Engineer: The target is a DUF3168 domain-containing protein, possibly just one domain of it. The nanobody's site spans helical surface and neighbouring loops, mixing hydrophobic and acidic side chains.

Target sequence: MADIEAVLAPWLESRFDVFSASETPADLEDSLPMIRVERGGGGDGRFSLHPQVYVDVFAATADEARTLSNSVRDALVFLRGPVNGAVVREVRCDAGPSRQPWANETIYRRGATYTVSLRPA

Starting nanobody: QVQLQESGGGLVQAGGSLRLSCAASGITLSIYRMAWYRQTPGKQRERIAIILGLGLAFYVDSVKGRFTISRDDAKNTMYLQMNSLIPEDTAVYYCNLQEIVRRGFEFFWGRGTQVTVSS

The predicted pose of the binder on its target:
Amino acid sequence: MADIEAVLAPWLESRFDVFSASETPADLEDSLPMIRVERGGGGDGRFSLHPQVYVDVFAATADEARTLSNSVRDALVFLRGPVNGAVVREVRCDAGPSRQPWANETIYRRGATYTVSLRPA
Amino acid sequence: QVQLQESGGGLVQAGGSLRLSCAASGITLSIYRMAWYRQTPGKQRERIAIILGLGLAFYVDSVKGRFTISRDDAKNTMYLQMNSLIPEDTAVYYCNLQEIVRRGFEFFWGRGTQVTVSS
Repeated sequence: MADIEAVLAPWLESRFDVFSASETPADLEDSLPMIRVERGGGGDGRFSLHPQVYVDVFAATADEARTLSNSVRDALVFLRGPVNGAVVREVRCDAGPSRQPWANETIYRRGATYTVSLRPA
Repeated sequence: QVQLQESGGGLVQAGGSLRLSCAASGITLSIYRMAWYRQTPGKQRERIAIILGLGLAFYVDSVKGRFTISRDDAKNTMYLQMNSLIPEDTAVYYCNLQEIVRRGFEFFWGRGTQVTVSS
């Protein structure tokens, strides 16, 4: 089973020309805008054909965060086919992008939740 | 060897316009994240404009509506159109390219071009 973080992060990097990873870097303010892709759920969820993922956009302004996060949602919900060693059947947005707090108040965060349906290997 | 050369800076009166260019040799600009920064003495460089994929561009509030970042892939050149200039825009302007590598960043900077806006 492909690691959904390793499937989606490089795809988002290539499509949006932004840094994307499963963890924010220590120097986040120097990497903005940045997209974090984090698998949801417990350890056994990593083997699901329907992984839940959290996608956060971090940006230098509120407008940048809003616009990029909406563009990311639009791109993800139409994603189909082979992606970085996996085959995506569909992506459902479970919770649309909304502003989330972040400890560094100069950084704007918008988070969303998706379920990704994969074809069996 | 990557080399970036800014041009188009200079002295201009308030309300005027300038177009900055960033030409590259040794690399193809279209494969990098591209941005413009500026720096006034005693302050850190500030990213003022960035181009992302899918035609997205973002600006800091102080230049939004007045500055436009663009690129011409056929000429391997990035531009910054600066309109309605004010004295507070006086700074050294730098073009910047970023390549995201596995565990870090490779950043390329131009040498900078001075823009001076007189009252």

How do they meet?

Analyst: Structures and effects on binding here all come from computation, not experiment. Numbering is sequential along each chain, with no antibody scheme. In the nanobody's CDR2, Leu52, Leu54 and Leu56 cover a patch including target Phe16 and Val18, while Phe58 rests on target Glu64 and Thr67. CDR3 reaches target Glu13, Val18, Phe19 and Ser31. Framework Arg47 and Lys64 pair with target Glu64 and Asp63.

Engineer: What does Ile50→Leu + Leu52→Ile do in CDR2?

Analyst: Predicted stability is about unchanged, so the start remains the running best. Leu50 sits more firmly on target Pro33, but Ile52 keeps only target Val18, giving up Pro33 and Leu68. The framework Arg47 salt bridge also goes. Gains and losses may roughly cancel.

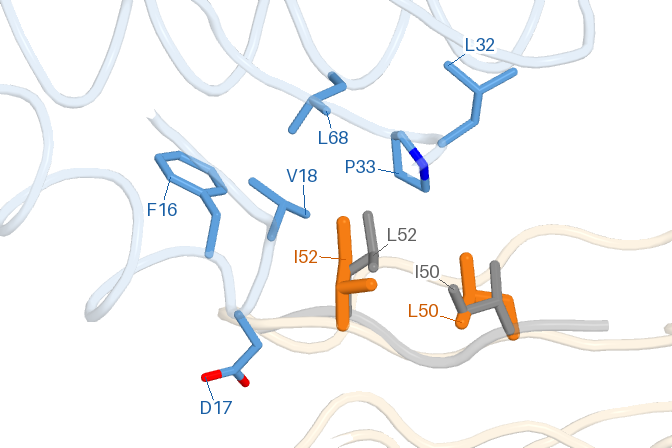
Ile50→Leu + Leu52→Ile near target Val18, Pro33 and Leu68, with old side chains gray, new ones orange and target residues blue. Throughout, dashed lines are the polar contacts of just the one model drawn; the text follows the consensus of the predictions, so the two can differ.

Engineer: And Arg33→Gly, in CDR1?

Analyst: It is predicted to stabilize the complex greatly, and becomes the running best. Arginine hydrogen-bonded to the backbone of target Pro33, whereas glycine merely grazes target Asp17. However, the nanobody's Ile31 now lies against target Glu13 and Ser14. Removing the long side chain may let CDR1 settle closer, outweighing the lost bond.

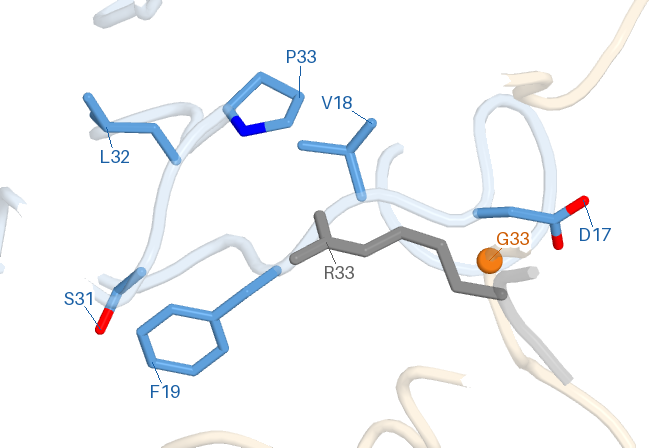
Arg33→Gly beside target Asp17, Val18 and Pro33.

Engineer: What about Arg102→Ser + Phe105→Val in CDR3?

Analyst: The pair is predicted to stabilize the complex and is carried forward. Arg102 had no steady partner, and serine brushes target Phe19. Val105 covers target Phe19 and Ser31 as phenylalanine did, so that contact needs no aromatic ring. The nanobody's Lys64 loses its salt bridge, and the contacts don't readily explain the gain.

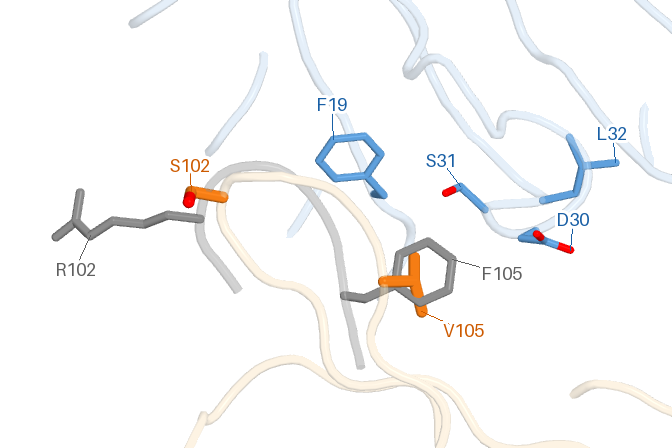
Arg102→Ser + Phe105→Val near target Phe19 and Ser31.

Engineer: Next, Gly33→Arg + Leu56→Thr + Gly104→Met + Val105→Lys?

Analyst: These are predicted to destabilize the complex severely, and no reliable binding arrangement emerges. Restoring arginine undoes the earlier gain, presumably at a cost. Leu56 covered target Phe16 and Val105 lay on target Phe19, and polar replacements may suit those rings poorly.

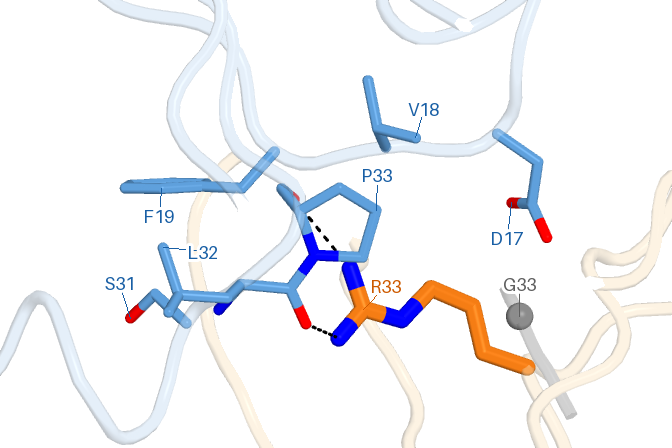
Gly33→Arg beside target Asp17, Val18 and Pro33.

Engineer: How does Ile31→Thr + Met34→Val + Val101→Ile + Phe107→His fare?

Analyst: This set is predicted to stabilize the complex, making it the running best. In CDR3, Phe107 leaned on target Asp30, and histidine's polar ring now hydrogen-bonds to that residue's backbone. The nanobody's Lys64 regains target Asp63, though Leu52 leaves target Leu68. Thr31 trades packing on target Glu13 and Ser14 for a light touch on Asp17. Position 34 still has no steady contact, and 101 still skims target Phe19. The new polar bonds may help, but no mutation can be credited alone.

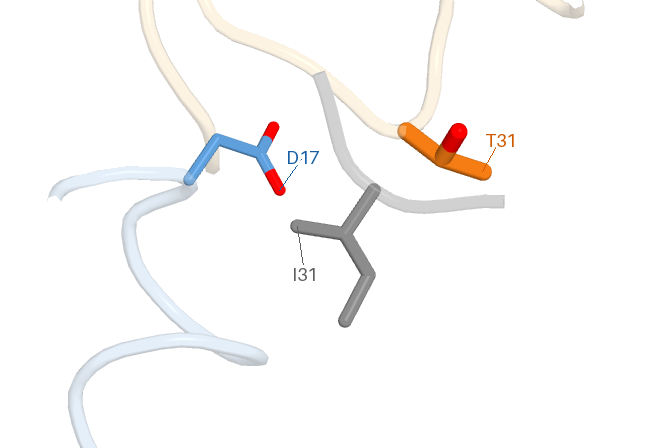
Ile31→Thr near target Asp17, with the old binder laid onto the new pose.

Engineer: And Leu52→Glu + Ile101→Asp?

Analyst: Strong destabilization is predicted, with the nanobody's placement left uncertain. Leu52 sat on target Val18 and Pro33, where a carboxylate would probably shed water without finding a partner. Both mutations also bring negative charge toward an acidic site.

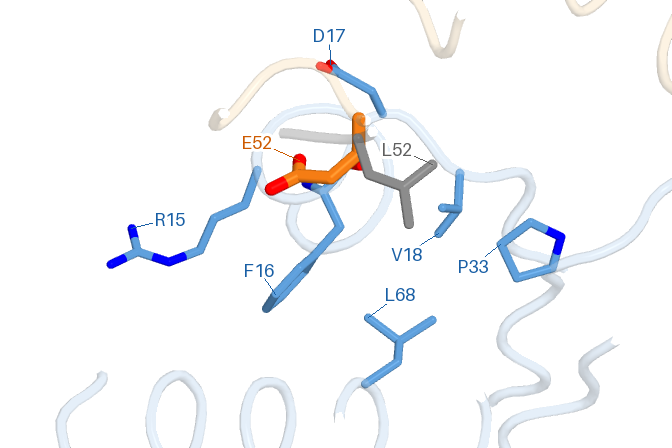
Leu52→Glu near target Val18, Pro33 and Leu68, with the variant laid onto the earlier pose.

Engineer: What of Ser30→Thr + Leu52→Glu + Leu54→Phe + Ile100→Ala?

Analyst: This variant is predicted to destabilize the complex sharply, and cannot be placed with confidence. Besides the charge at 52, it puts a ring where Leu54 fitted against target Arg15 and Phe16. Alanine is also probably too short to replace Ile100, which spanned target Glu13, Asp17, Val18 and Phe19.

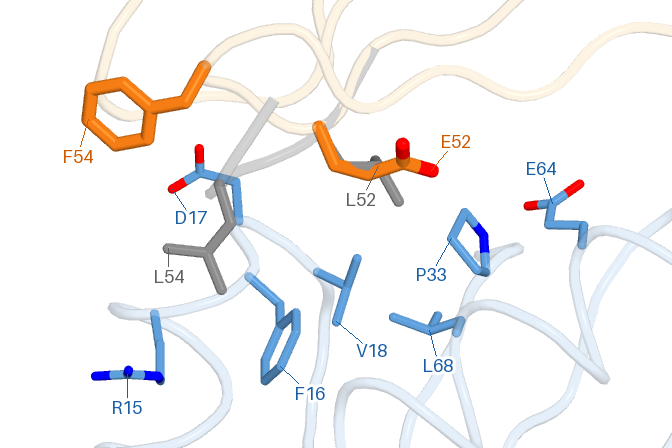
Leu52→Glu + Leu54→Phe near target Arg15, Phe16 and Val18, with the variant laid onto the earlier pose.

Engineer: Take Gly33→Leu + Phe58→Leu + Ile100→Glu + Gly104→Lys.

Analyst: The prediction is a much less stable complex, without a dependable structure. Glu100 would face the like charges of target Glu13 and Asp17. Leu58 removes the ring that lay on target Glu64 and Thr67, and two glycines close to the target gain bulk. Any of these could contribute.

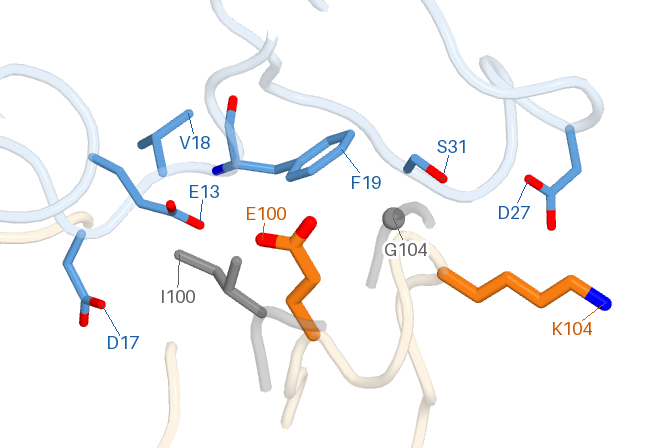
Ile100→Glu + Gly104→Lys near target Glu13, Asp17 and Phe19.

Engineer: What happens with Ile50→Val + Gly53→Gln + Leu54→Ile + Ile100→Pro?

Analyst: Together they are predicted to destabilize the complex heavily, and the binding geometry is unresolved. Gly53's backbone hydrogen-bonded to target Asp17 and the backbone of Phe16, a close approach that may leave no room for glutamine. Proline would constrain CDR3 where isoleucine made broad contact.

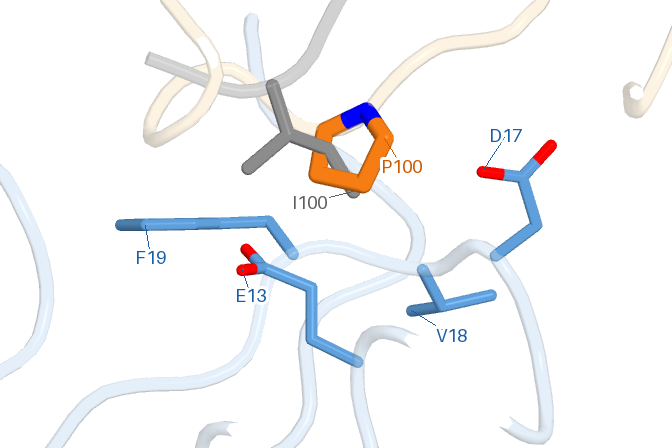
Ile100→Pro near target Glu13, Asp17, Val18 and Phe19.

Engineer: And Gly33→Pro + Leu52→Phe + Gln98→Asn + Ile101→Leu?

Analyst: That combination is predicted to destabilize the complex. The new proline presses on target Asp17, and Phe52 adds target Leu68 to the leucine's contacts, but Gly53 loses its bond to Asp17. Positions 98 and 101 stay peripheral. The added bulk may nudge the CDR2 backbone out of position.

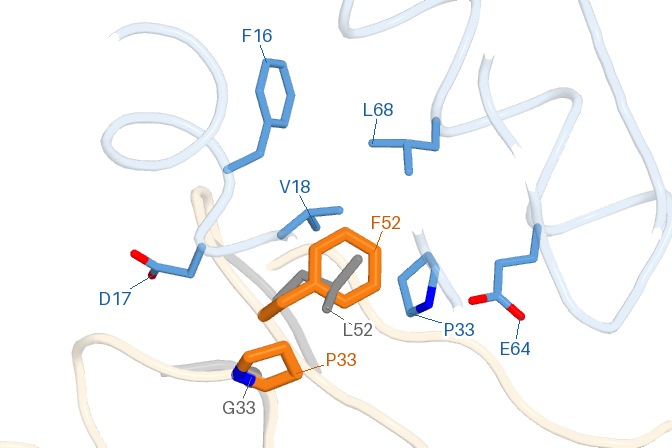
Gly33→Pro + Leu52→Phe near target Asp17, Val18 and Leu68.

Engineer: How about Leu52→Met + Phe58→Tyr?

Analyst: A large loss of stability is predicted. Met52 keeps target Val18 and Pro33 and extends to Glu64, while Tyr58 covers the same residues as phenylalanine. The nanobody's Leu56 comes off target Phe16, though, suggesting that CDR2 sits differently.

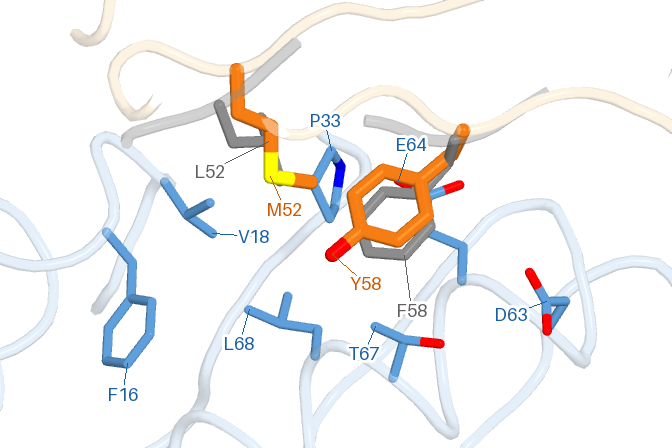
Leu52→Met + Phe58→Tyr near target Val18, Pro33, Glu64 and Thr67.

Engineer: What does Phe58→Tyr do alone?

Analyst: It is predicted to destabilize the complex, though less than the pair, which suggests Met52 added to that loss. Tyrosine stays on target Glu64 and Thr67 and gains a hydrogen bond to Thr67, yet Gly53's bond to target Asp17 disappears. Accommodating the hydroxyl may cost more elsewhere in the loop than it returns.

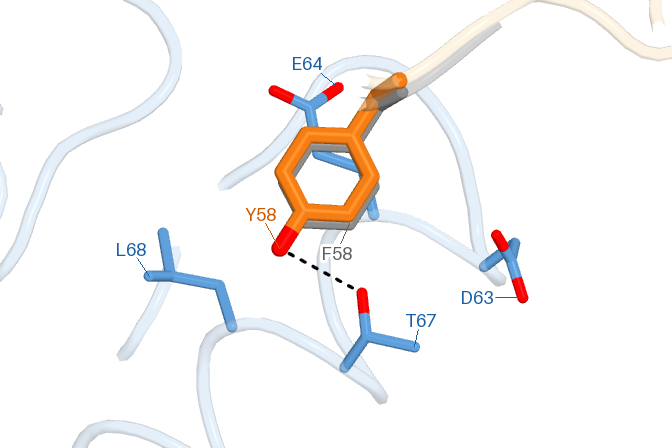
Phe58→Tyr beside target Glu64 and Thr67.

Engineer: Then Leu52→His + Gly104→Arg?

Analyst: These mutations are predicted to destabilize the complex substantially. His52 keeps target Pro33 and hydrogen-bonds to Glu64, but leaves Val18. Phe58 gains target Asp63, while Gly53, Leu54 and Leu56 lose contacts with target Asp17, Arg15 and Phe16, respectively. CDR2 seems to slide toward the acidic helix. Arg104 only skims target Phe19 and Asp27.

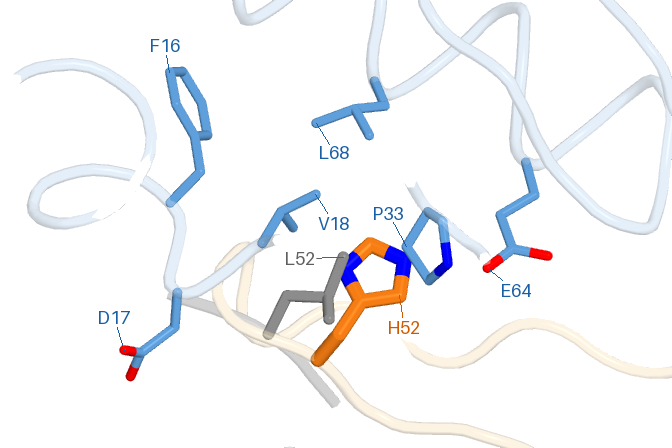
Leu52→His near target Val18, Pro33 and Glu64.

Engineer: And Gly33→Asn + Leu52→Met?

Analyst: The complex is predicted to be less stable. Asn33 lies against target Asp17 and bonds to its backbone, but Gly53 loses its own bond to that residue. Met52 retains only target Pro33, and Leu54 parts from target Arg15. The new CDR1 contact apparently cannot make up for a looser CDR2.

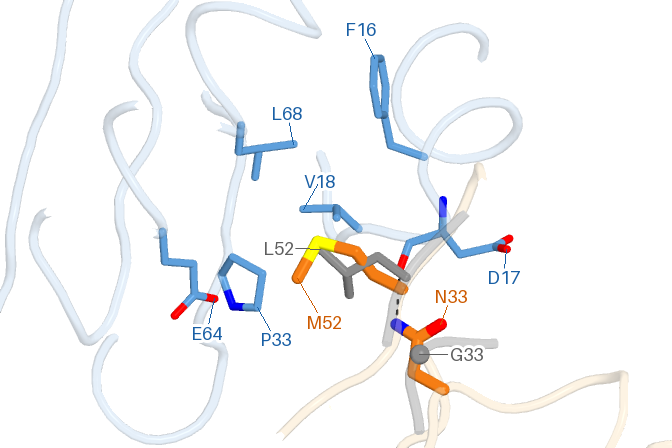
Gly33→Asn + Leu52→Met near target Asp17, Val18 and Pro33.

Engineer: What about Ile50→Val by itself?

Analyst: This mutation is predicted to destabilize the complex. Isoleucine lightly touched target Pro33 and Glu64, and valine, one carbon smaller, reaches only Glu64. It may leave a small gap, so even a marginal contact seems to matter.

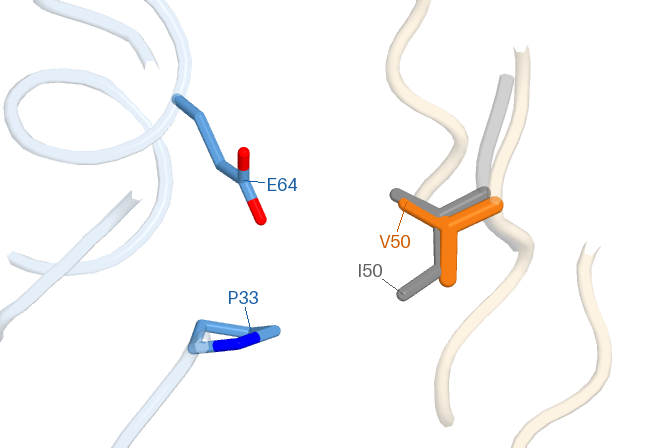
Ile50→Val near target Pro33 and Glu64.

Engineer: How does Leu56→Thr + Phe58→Tyr + Ile100→Arg + Arg103→Ile do?

Analyst: It is predicted to destabilize the complex greatly. Arg100 keeps isoleucine's contacts and adds salt bridges to target Glu13 and Asp17, the nanobody's Arg47 and His107 gain contacts, and position 103 stays marginal. But Thr56 leaves target Phe16, Tyr58 leaves Thr67, and Leu52, Gly53 and Leu54 all lose contacts. The erosion of CDR2 probably outweighs the charge pairing, so arginine itself may not be at fault.

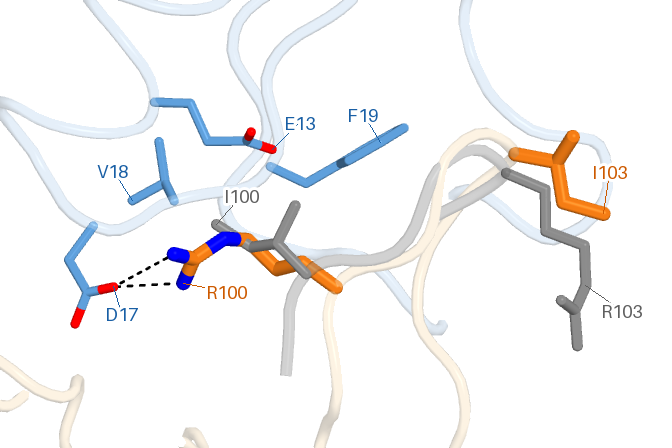
Ile100→Arg + Arg103→Ile near target Glu13, Asp17 and Phe19.

Engineer: And Gly33→Ser + Phe58→Gln + Ile100→Tyr + Val105→Ser?

Analyst: Predicted stability falls steeply, and no trustworthy pose is found. Polar groups replace the packing of Phe58 on target Thr67 and of Val105 on target Phe19, while tyrosine may be too broad for Ile100's place. Their shares can't be separated.

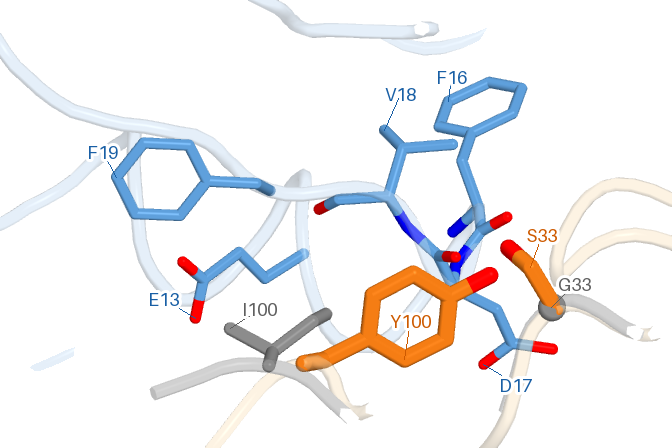
Gly33→Ser + Ile100→Tyr near target Glu13, Asp17 and Phe19, with the variant laid onto the earlier pose.

Engineer: What comes of Leu52→Thr + Arg103→Trp?

Analyst: They are predicted to destabilize the complex strongly. Short, polar Thr52 abandons target Val18 and Pro33 and just brushes Glu64. Gly53 loses its backbone bonds, Leu54 leaves target Arg15, and Phe58 picks up target Asp63. Trp103 grazes target Phe19 and Pro25 as arginine did, so position 52 is the likelier cause.

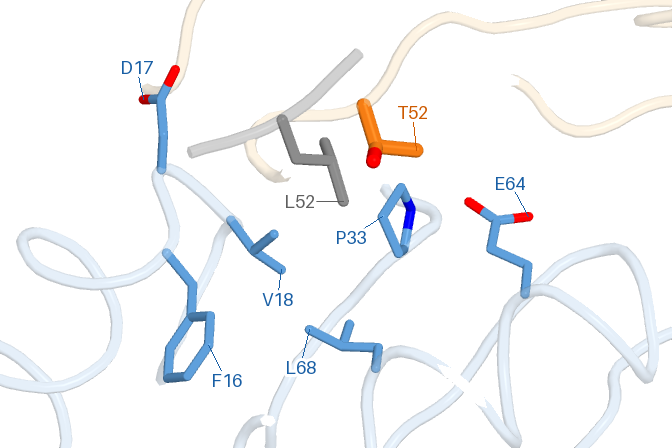
Leu52→Thr near target Val18, Pro33 and Glu64.

Engineer: And Gly53→Thr + Phe58→Tyr?

Analyst: The pair is predicted to destabilize the complex severely, leaving its structure in doubt. Tyr58 alone cost less and still gave a defined pose, which implicates Thr53. A branched side chain probably obstructs the backbone's approach to target Phe16 and Asp17.

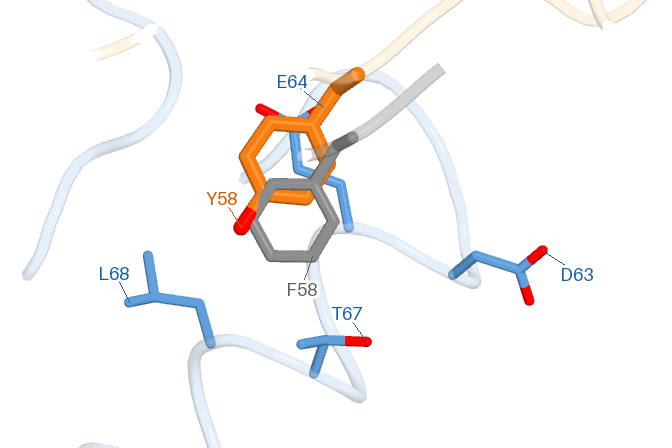
Phe58→Tyr near target Asp63, Glu64 and Thr67.

Engineer: Which design is best overall?

Analyst: The one carrying Ile31→Thr + Arg33→Gly + Met34→Val + Val101→Ile + Arg102→Ser + Phe105→Val + Phe107→His. It is predicted to form a far more stable complex than the start, with a confidently modelled interface.

Its sequence is: QVQLQESGGGLVQAGGSLRLSCAASGITLSTYGVAWYRQTPGKQRERIAIILGLGLAFYVDSVKGRFTISRDDAKNTMYLQMNSLIPEDTAVYYCNLQEIISRGVEHFWGRGTQVTVSS

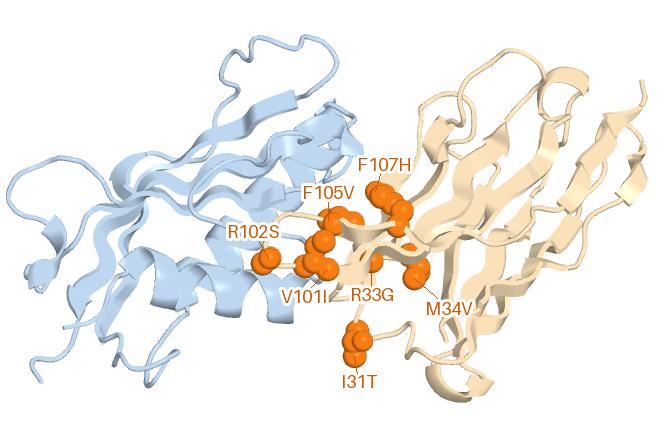
The final complex, with the target pale blue, the binder pale orange and side chains that differ from the start as orange spheres.

Engineer: So what does this target want from a binder?

Analyst: The predictions favor a closely seated, hydrophobic CDR2. That means Leu52 on target Val18 and Pro33, Leu54 and Leu56 around target Phe16, Phe58 on target Glu64 and Thr67, and more than a valine at 50. Glycine suits 53, where the backbone bonds to target Phe16 and Asp17, and glycine at 33 gives the clearest single gain.

In CDR3, they favor Ile100 across target Glu13, Asp17, Val18 and Phe19, a compact hydrophobic Val105 on Phe19, and His107 at the backbone of target Asp30, although those choices are only compared in combination. Around this core, framework Arg47, Lys64 and Arg71 pair with target Glu64, Asp63 and Asp17.

The predictions argue against polar or charged residues at 52, side chains at 33 and 53, tyrosine at 58 and, more tentatively, new acids facing the site. Added hydrogen bonds and salt bridges do not pay in the variants where CDR2 loses its fit around target Phe16, Asp17 and Val18.